The starting design was a 126-residue nanobody, set against a largely helical, acidic patch of arsenate reductase from Bacteroidota.

Target: MEDKIYHLSTCDTNRKILAEVKPGKKVKQINIKENNISEEDLDYVAEQLGGYEQVFSRKAQKYRKLGLHERELSEQEIKQLILEEYTFLKRPVSIINGKAFAGYTKEMVEGLKAELHAKKK

Starting nanobody: QVQLVESGGGLVQPGGSLRLSCAASGSLFSLASHGWYRQAPGKQRELVAHINKGGRTNYADSVKGRFTISRDNAKNTVYLQMNSLKPEDTAVYYCNEFLLLRSGGGGGGWKLTISWGQGTQVTVSS

Here is the predicted structure of the unmutated complex.
Amino acid sequence: MEDKIYHLSTCDTNRKILAEVKPGKKVKQINIKENNISEEDLDYVAEQLGGYEQVFSRKAQKYRKLGLHERELSEQEIKQLILEEYTFLKRPVSIINGKAFAGYTKEMVEGLKAELHAKKK
Amino acid sequence: QVQLVESGGGLVQPGGSLRLSCAASGSLFSLASHGWYRQAPGKQRELVAHINKGGRTNYADSVKGRFTISRDNAKNTVYLQMNSLKPEDTAVYYCNEFLLLRSGGGGGGWKLTISWGQGTQVTVSS
Repeated sequence: MEDKIYHLSTCDTNRKILAEVKPGKKVKQINIKENNISEEDLDYVAEQLGGYEQVFSRKAQKYRKLGLHERELSEQEIKQLILEEYTFLKRPVSIINGKAFAGYTKEMVEGLKAELHAKKK
Repeated sequence: QVQLVESGGGLVQPGGSLRLSCAASGSLFSLASHGWYRQAPGKQRELVAHINKGGRTNYADSVKGRFTISRDNAKNTVYLQMNSLKPEDTAVYYCNEFLLLRSGGGGGGWKLTISWGQGTQVTVSS
């Protein structure tokens, strides 16, 4: 599993997080507008974090425009929405040393920073 | 073919405790991760606690410090210890299992299979 960070390059929050955690040159940084999260990586982070719900963003304009706020979404529906539309992916999403991180809460950012700078042997 | 059966729900006074159990059968339990979710009337199902196959835990902010997820691989059982219960904890609690295995065929990749229990009611009321 390669070390990688999915982000949106035009998102100020994502840019600030990347500047804060300083991932280094060996970590692949993937702009989700150009290359959305792969199904393999999405399934991996969902298992790690406790569901596709945990990497799903309700902040996208399409969330309300498609009426999704009016009903409960199954995990399979959430998976397909994320794969079809990158704005539904909570961001950033990171896989570092096989550990998944998603979003920009203090706990997630601190955990990501700590993992990025852990000494490897 | 995974079956998940929750137990331990009931009526309890505010400040009380309950321990939920979720017994799994037909499961590759030690290769999977497990979680507890809850749904109150008129609300969406929400994550309460999750434990991945490596033992890393994740909790909703509303339950941190009060609830503890654990599991016993020998008994294929996941637990939720709920302390300092509040009326807003009233909900149907569901356990689930996430099993991530390599997808079959020549294409590679992974497949996540999700299994849900039937739920157990927790009511916190004076």

Numbering runs sequentially along each chain, with no antibody scheme. Nothing here was measured: the structures were predicted, and each change in binding reflects how a model rated that variant's interface.

From CDR3, F98, L100, W110 and L112 covered the target's helical stretch from E40 to E47 and the turn beyond it, while I114 reached target E75. The binder's S33, Y37, H50 and N58 hydrogen-bonded to the target backbone between E47 and G50. At the rim, binder R56 bonded to the backbone of target A100, and binder K64 formed a salt bridge with target E107.

## Mutant 1: H50L/R56Q

Both mutations lay in CDR2. H50 had hydrogen-bonded to the target's E47 backbone and rested against its L49 and G50, while R56 held the backbone of target A100. The mutant was predicted to bind worse than the start, which remained the working design. No reliable pose emerged. Leucine cannot supply histidine's hydrogen bond, but either mutation could have been responsible.

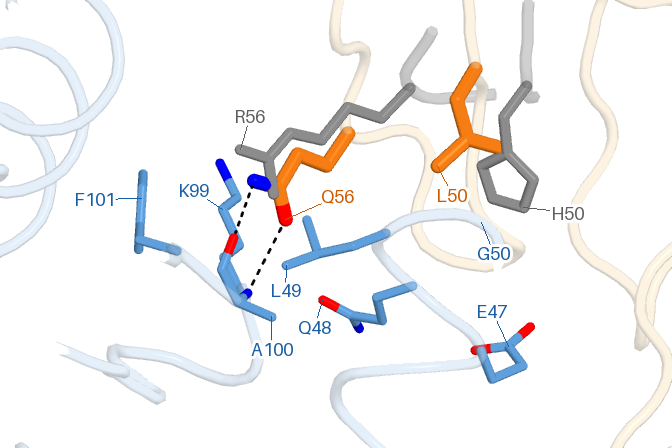
H50L/R56Q near target E47, G50 and A100, with old side chains in gray, new ones in orange and target residues in blue. Dashes in these pictures mark polar contacts in a single prediction; the description keeps to bonds found in a majority of the models.

## Mutant 2: N52F/F98Y

N52 in CDR2 had only grazed target E47 and Q48, whereas F98 in CDR3 lay against target E47, G50 and G51. The calculation disfavored the pair, and it was dropped. The model could not place this nanobody with confidence, leaving no contacts to explain the loss.

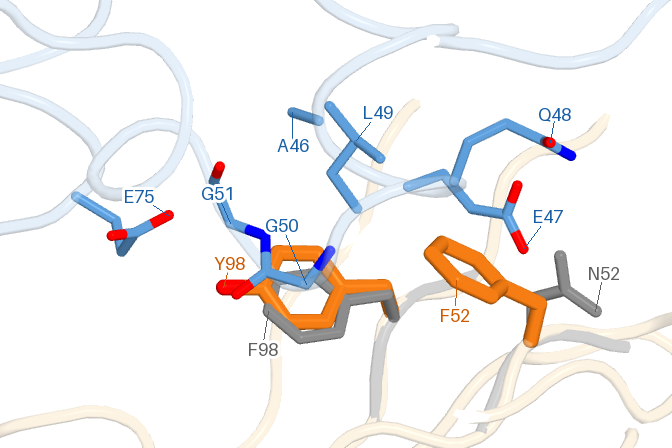
N52F/F98Y overlaid on the earlier pose, beside target E47, Q48, G50 and G51.

## Mutant 3: F98W

This time F98 changed alone, putting a larger ring over target E47, G50 and G51. The modelled interface improved, and F98W entered the working design. Tryptophan kept those partners and added target A46 and Y52, although binder I114 lost touch with target E75. Glycines leave the backbone exposed, and the broad indole probably covered this turn more fully.

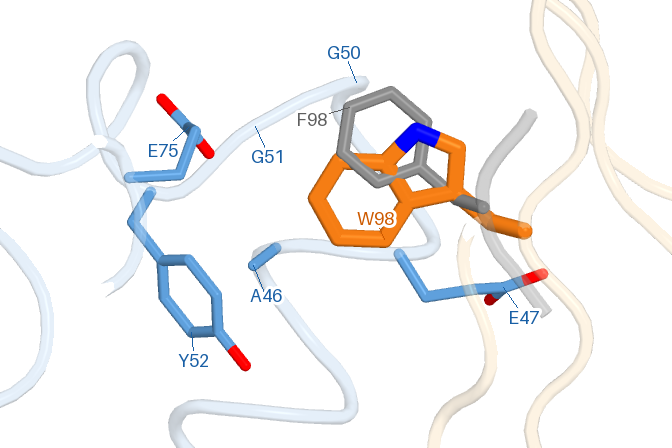
F98W among target A46, E47, G50, G51 and Y52.

## Mutant 4: S33K/N58W

S33 in CDR1 had sat against target E47 and hydrogen-bonded to it, and N58 in CDR2 had bonded to the backbone of target L49. The mutant was predicted to bind far worse than the working design and was set aside. It had no dependable pose. Lysine might seem a natural partner for glutamate, but both replacements added considerable bulk, and either may have fitted poorly.

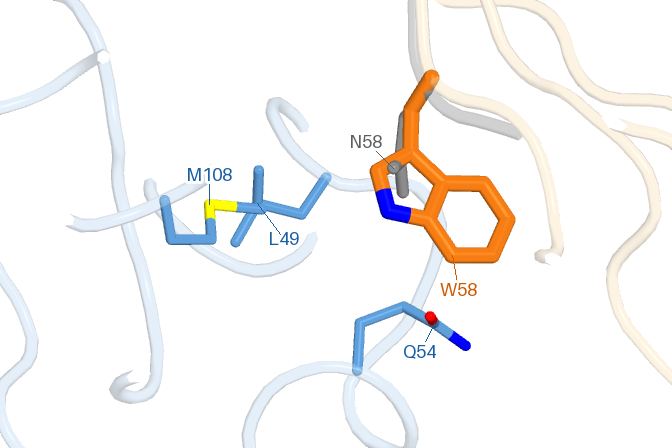
N58W superimposed on the earlier pose, with target L49, Q54 and M108.

## Mutant 5: L100V

L100 in CDR3, which lay across D43, Y44 and E47 of the target helix, was shortened to valine. The modelled interface deteriorated sharply, so leucine stayed. No convincing arrangement of the complex was found. Valine branches close to the backbone and presumably could not reach as far along the helix surface.

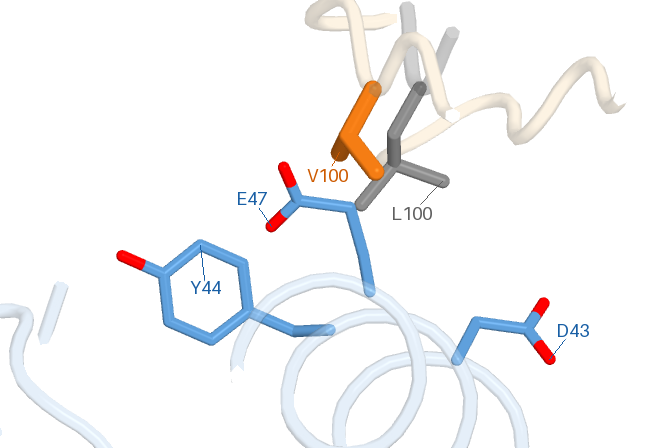
L100V facing target D43, Y44 and E47.

## Mutant 6: N52Y/R102K

In the working design, N52 hydrogen-bonded to target Q48, and R102 in CDR3 formed a salt bridge with target E40. Replacing both was strongly disfavored by the calculation, and neither change was kept. The pose was too uncertain to read. Tyrosine may have crowded the site, or lysine may have lacked arginine's reach despite keeping its charge.

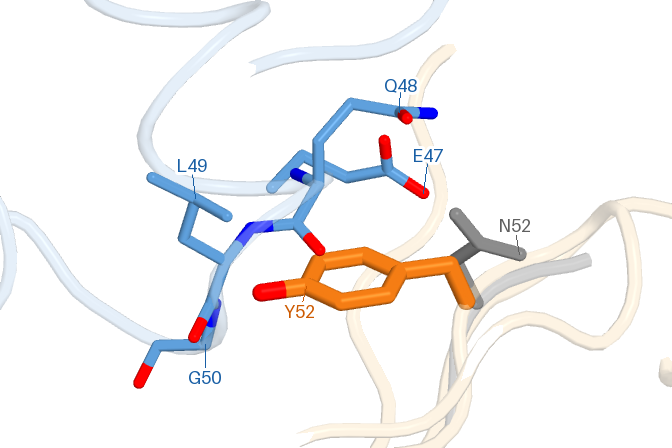
N52Y laid onto the earlier pose, near target E47, Q48, L49 and G50.

## Mutant 7: N58E

Glutamate replaced N58, the CDR2 residue bonded to the backbone of target L49. This mutant was predicted to bind much worse and was discarded. Its placement was unreliable, but chemistry suggests a cause: glutamate cannot donate a hydrogen bond as asparagine can, and it would bring a charge beside the target's leucine.

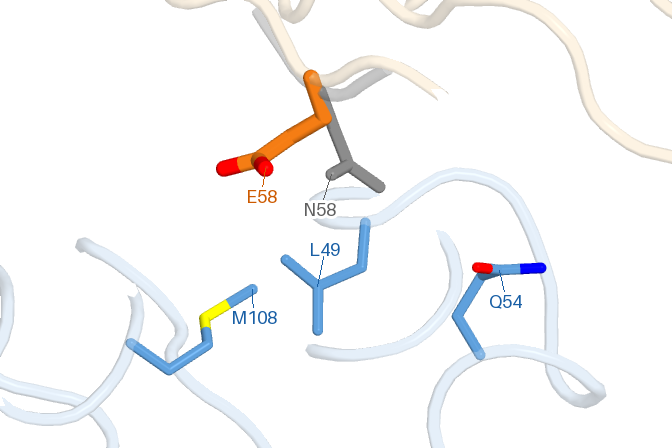
N58E overlaid on the earlier pose, with target L49, Q54 and M108.

## Mutant 8: H50V

H50, with its bond to the target's E47 backbone and its packing against target L49 and G50, was now mutated alone. The modelled interface deteriorated greatly, and histidine was retained. The model settled on no clear pose. Valine, like the earlier leucine, offers neither a flat ring nor a polar group, and this site probably depended on one or both.

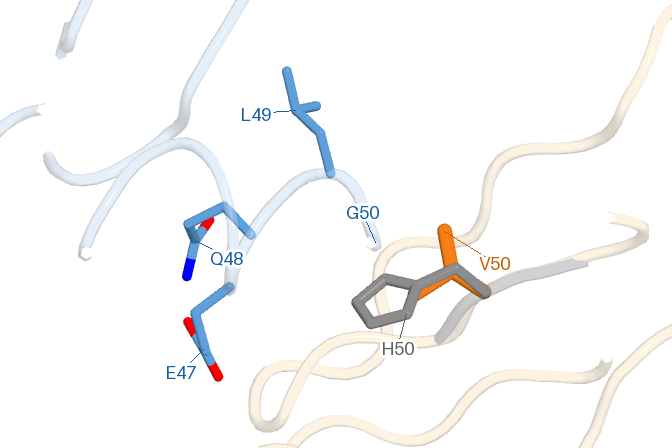
H50V placed on the earlier pose, beside target E47, Q48, L49 and G50.

## Mutant 9: G54D/W98R

G54 in CDR2 had no consistent partner, while W98 covered target A46, E47, G50, G51 and Y52. The calculation favored the double mutant, which became the working design. R98 lay against target E47 and G50, hydrogen-bonded to that glycine's backbone and formed a salt bridge with target E75. Binder D54 made no lasting contact. Arginine plausibly traded some packing for charge pairing on an acidic surface, though its contribution was not separated from that of G54D.

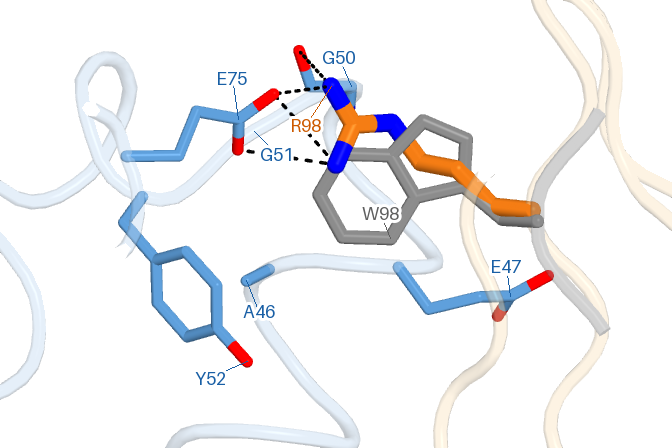
W98R with target E47, G50, Y52 and E75.

## Mutant 10: N58F

By now N58 only brushed target Q48 and L49, and it was exchanged for phenylalanine. The mutant was predicted to bind better and was carried forward. The ring settled against target L49 and M108. Elsewhere, binder R56 gained contact with target K99, and binder R98 let go of target G50. Leucine and methionine make a small hydrophobic patch, which would explain why phenylalanine suited it and glutamate did not. The earlier tryptophan may have been too large, or undone by the accompanying S33K.

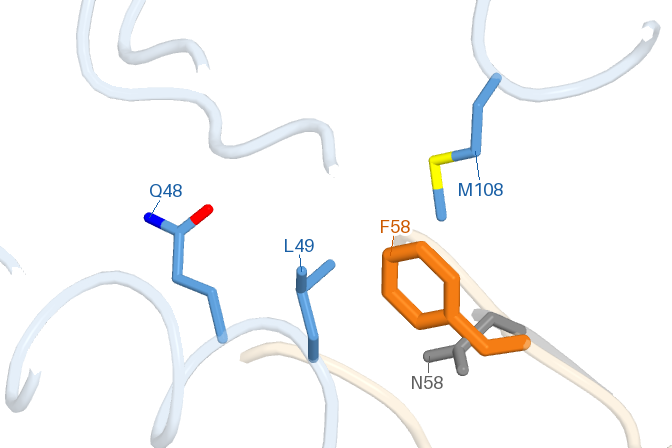
N58F beside target Q48, L49 and M108.

## Mutant 11: L100F

An aromatic ring replaced L100, which still rested on target D43, Y44 and E47. The modelled interface deteriorated, leaving the working design unchanged. Phenylalanine touched the same residues, but binder R102 and W110 lost their polar links to target E40, and binder H50 lost a bond to the backbone of target Q48. The extra bulk seems to have disturbed the surrounding contacts.

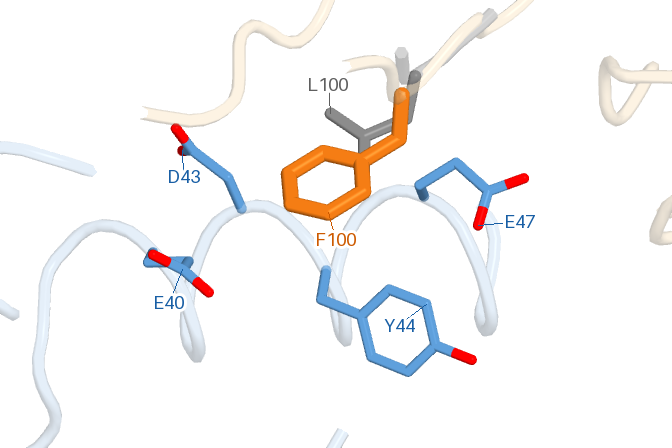
L100F with target E40, D43, Y44 and E47.

## Mutant 12: N52R

N52 had been lying against target Q48 and hydrogen-bonding to its backbone. With arginine there, the nanobody was predicted to bind far worse, so asparagine stayed. R52 still touched target Q48 but bonded to its side chain instead, and binder R56 came away from target K99. These modest shifts hardly explain so large a loss, though a site suited to a short residue would also fit the earlier mutants carrying phenylalanine and tyrosine here.

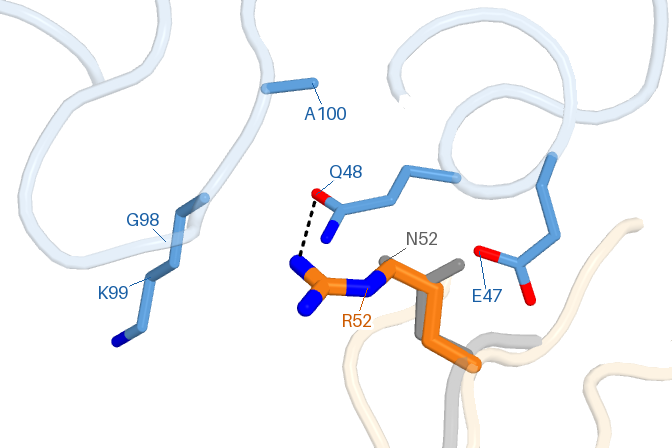
N52R near target E47, Q48 and K99.

## Mutant 13: W110Y

W110 in CDR3 had leaned on target E40 and Y44 and hydrogen-bonded to the backbone of that glutamate. Tyrosine left the modelled interface essentially unchanged, and the working design kept tryptophan. Y110 preserved the packing without the hydrogen bond, suggesting that aromatic coverage mattered more here than the bond did.

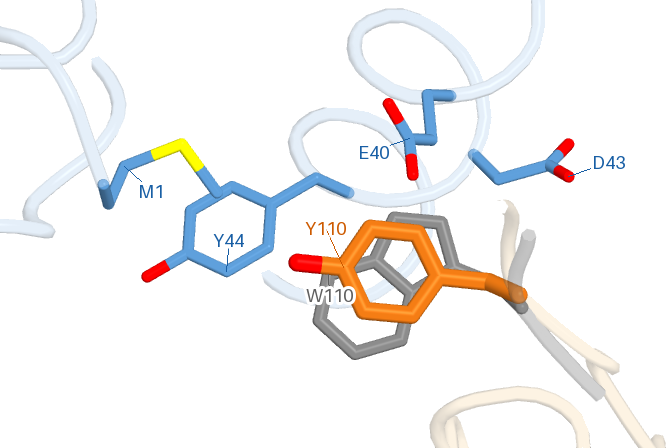
W110Y beside target E40, D43 and Y44.

## Mutant 14: R56S/G108S

R56 had run alongside target K99 and bonded to the backbone of target A100, while G108 in CDR3 scarcely reached target E40. The calculation heavily disfavored this pair, and it was dropped. Neither serine held a steady contact. Losing the link to that target strand is a plausible cause, but replacing a glycine could also have altered CDR3.

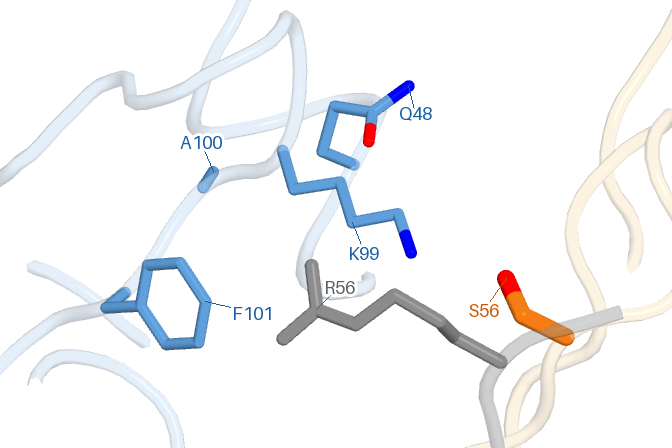
R56S with target Q48, K99, A100 and F101.

## Mutant 15: L100W/W110Y

These CDR3 mutations shared the target helix, where binder L100 touched D43, Y44 and E47, and binder W110 touched E40 and Y44. The mutant was predicted to bind much worse and was not kept. There was no trustworthy pose. Since W110Y alone had been neutral, suspicion falls on the bulky tryptophan at 100, in line with L100F.

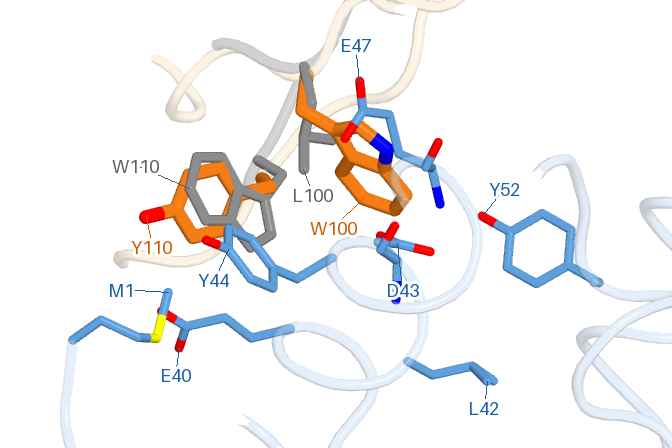
L100W/W110Y superimposed on the earlier pose, with target E40, D43, Y44 and E47.

## Mutant 16: R56K/W110F

Lysine replaced R56, the partner of target K99 and A100, and phenylalanine replaced W110, the partner of target E40 and Y44. The modelled interface deteriorated severely, and the working design stood. The binding geometry was uncertain. The tolerance for tyrosine at 110 points tentatively to K56, which would keep a positive charge near target K99 without arginine's bonding geometry, but neither mutation was tested alone.

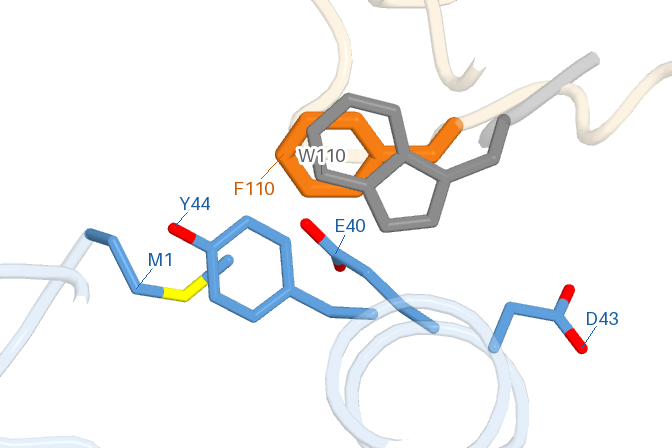
W110F near target M1, E40, D43 and Y44.

## Mutant 17: S33N

S33, then hydrogen-bonded to both the backbone and side chain of target E47, became asparagine. The calculation strongly disfavored the change, so serine remained. N33 still bonded to target E47, and binder R98 gained a salt bridge to the same residue. However, binder Y37, L47 and H50 lost contacts with target G50, Q54 and L49, respectively. Even this small increase in size may have shifted the nanobody's face away from the target.

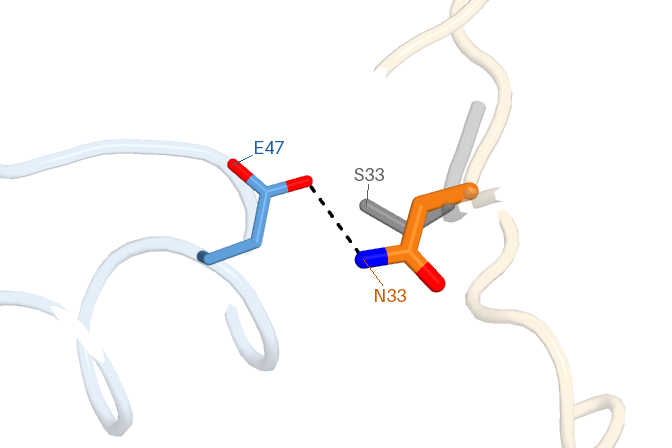
S33N next to target E47.

## Mutant 18: R56D/L112V

R56D reversed the charge beside target K99 and A100, and L112V shortened a CDR3 residue then resting on target E47 and Y52. The mutant was predicted to bind better, and both mutations were adopted. D56 formed a salt bridge with target K99, and V112 lay against target D43. Binder K53 gained a hydrogen bond to target Y44, binder H50 switched a backbone bond from target Q48 to G50, and binder S33 exchanged its bonds to target E47 for packing. Aspartate offers the target's lysine an opposite charge, which glutamine, serine and lysine could not, although L112V may also have contributed.

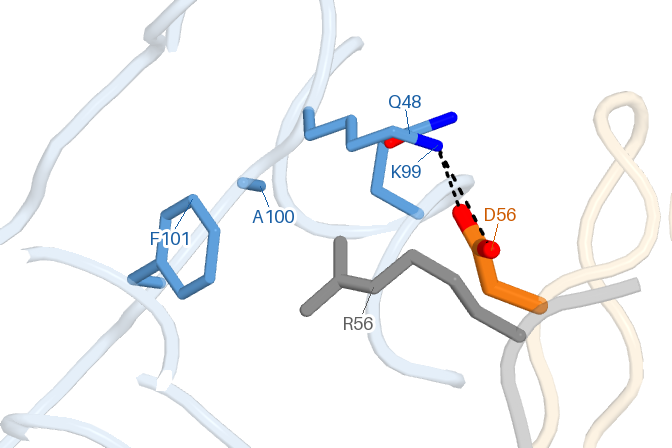
R56D with target Q48, K99, A100 and F101.

## The final design and what the target favors

Mutant 18 was the best design overall. It differed from the start by G54D/R56D/N58F/F98R/L112V and was predicted to bind far better, with a confidently modelled interface.

Final nanobody: QVQLVESGGGLVQPGGSLRLSCAASGSLFSLASHGWYRQAPGKQRELVAHINKDGDTFYADSVKGRFTISRDNAKNTVYLQMNSLKPEDTAVYYCNERLLLRSGGGGGGWKVTISWGQGTQVTVSS

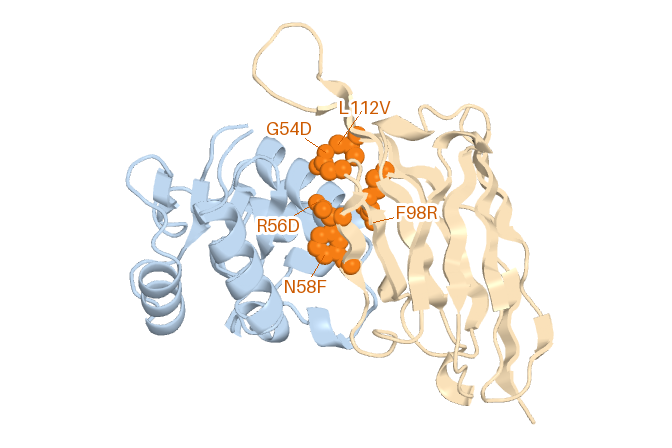
The whole final complex, with the target in pale blue, the binder in pale orange and side chains that differ from the start as orange spheres.

The predictions favor a binder that fits closely around the target's E40 to L49 helix and the following glycine turn. On the nanobody, that means a small serine at 33, histidine at 50 to bond with the exposed backbone, a compact asparagine at 52 beside target Q48, and leucine at 100 along the helix. They also favor phenylalanine at 58 against target L49, and an aromatic ring at 110, where tryptophan and tyrosine served about equally.

Around this core, the favored design paired opposite charges: binder R98 with target E75, binder R102 with target E40, binder K64 with target E107, and binder D56 with target K99. The case for R98 and D56 is less direct, because they arrived together with D54 and V112, respectively. In the final model, binder D54 hydrogen-bonded to target Q48 and binder V112 touched target D43.

The calculations argue against enlarging binder positions 33 or 52, putting an aliphatic residue at 50 or glutamate at 58, and making 100 either smaller or larger. Chemical similarity was a poor guide, since changes as mild as L100V and S33N brought large predicted losses.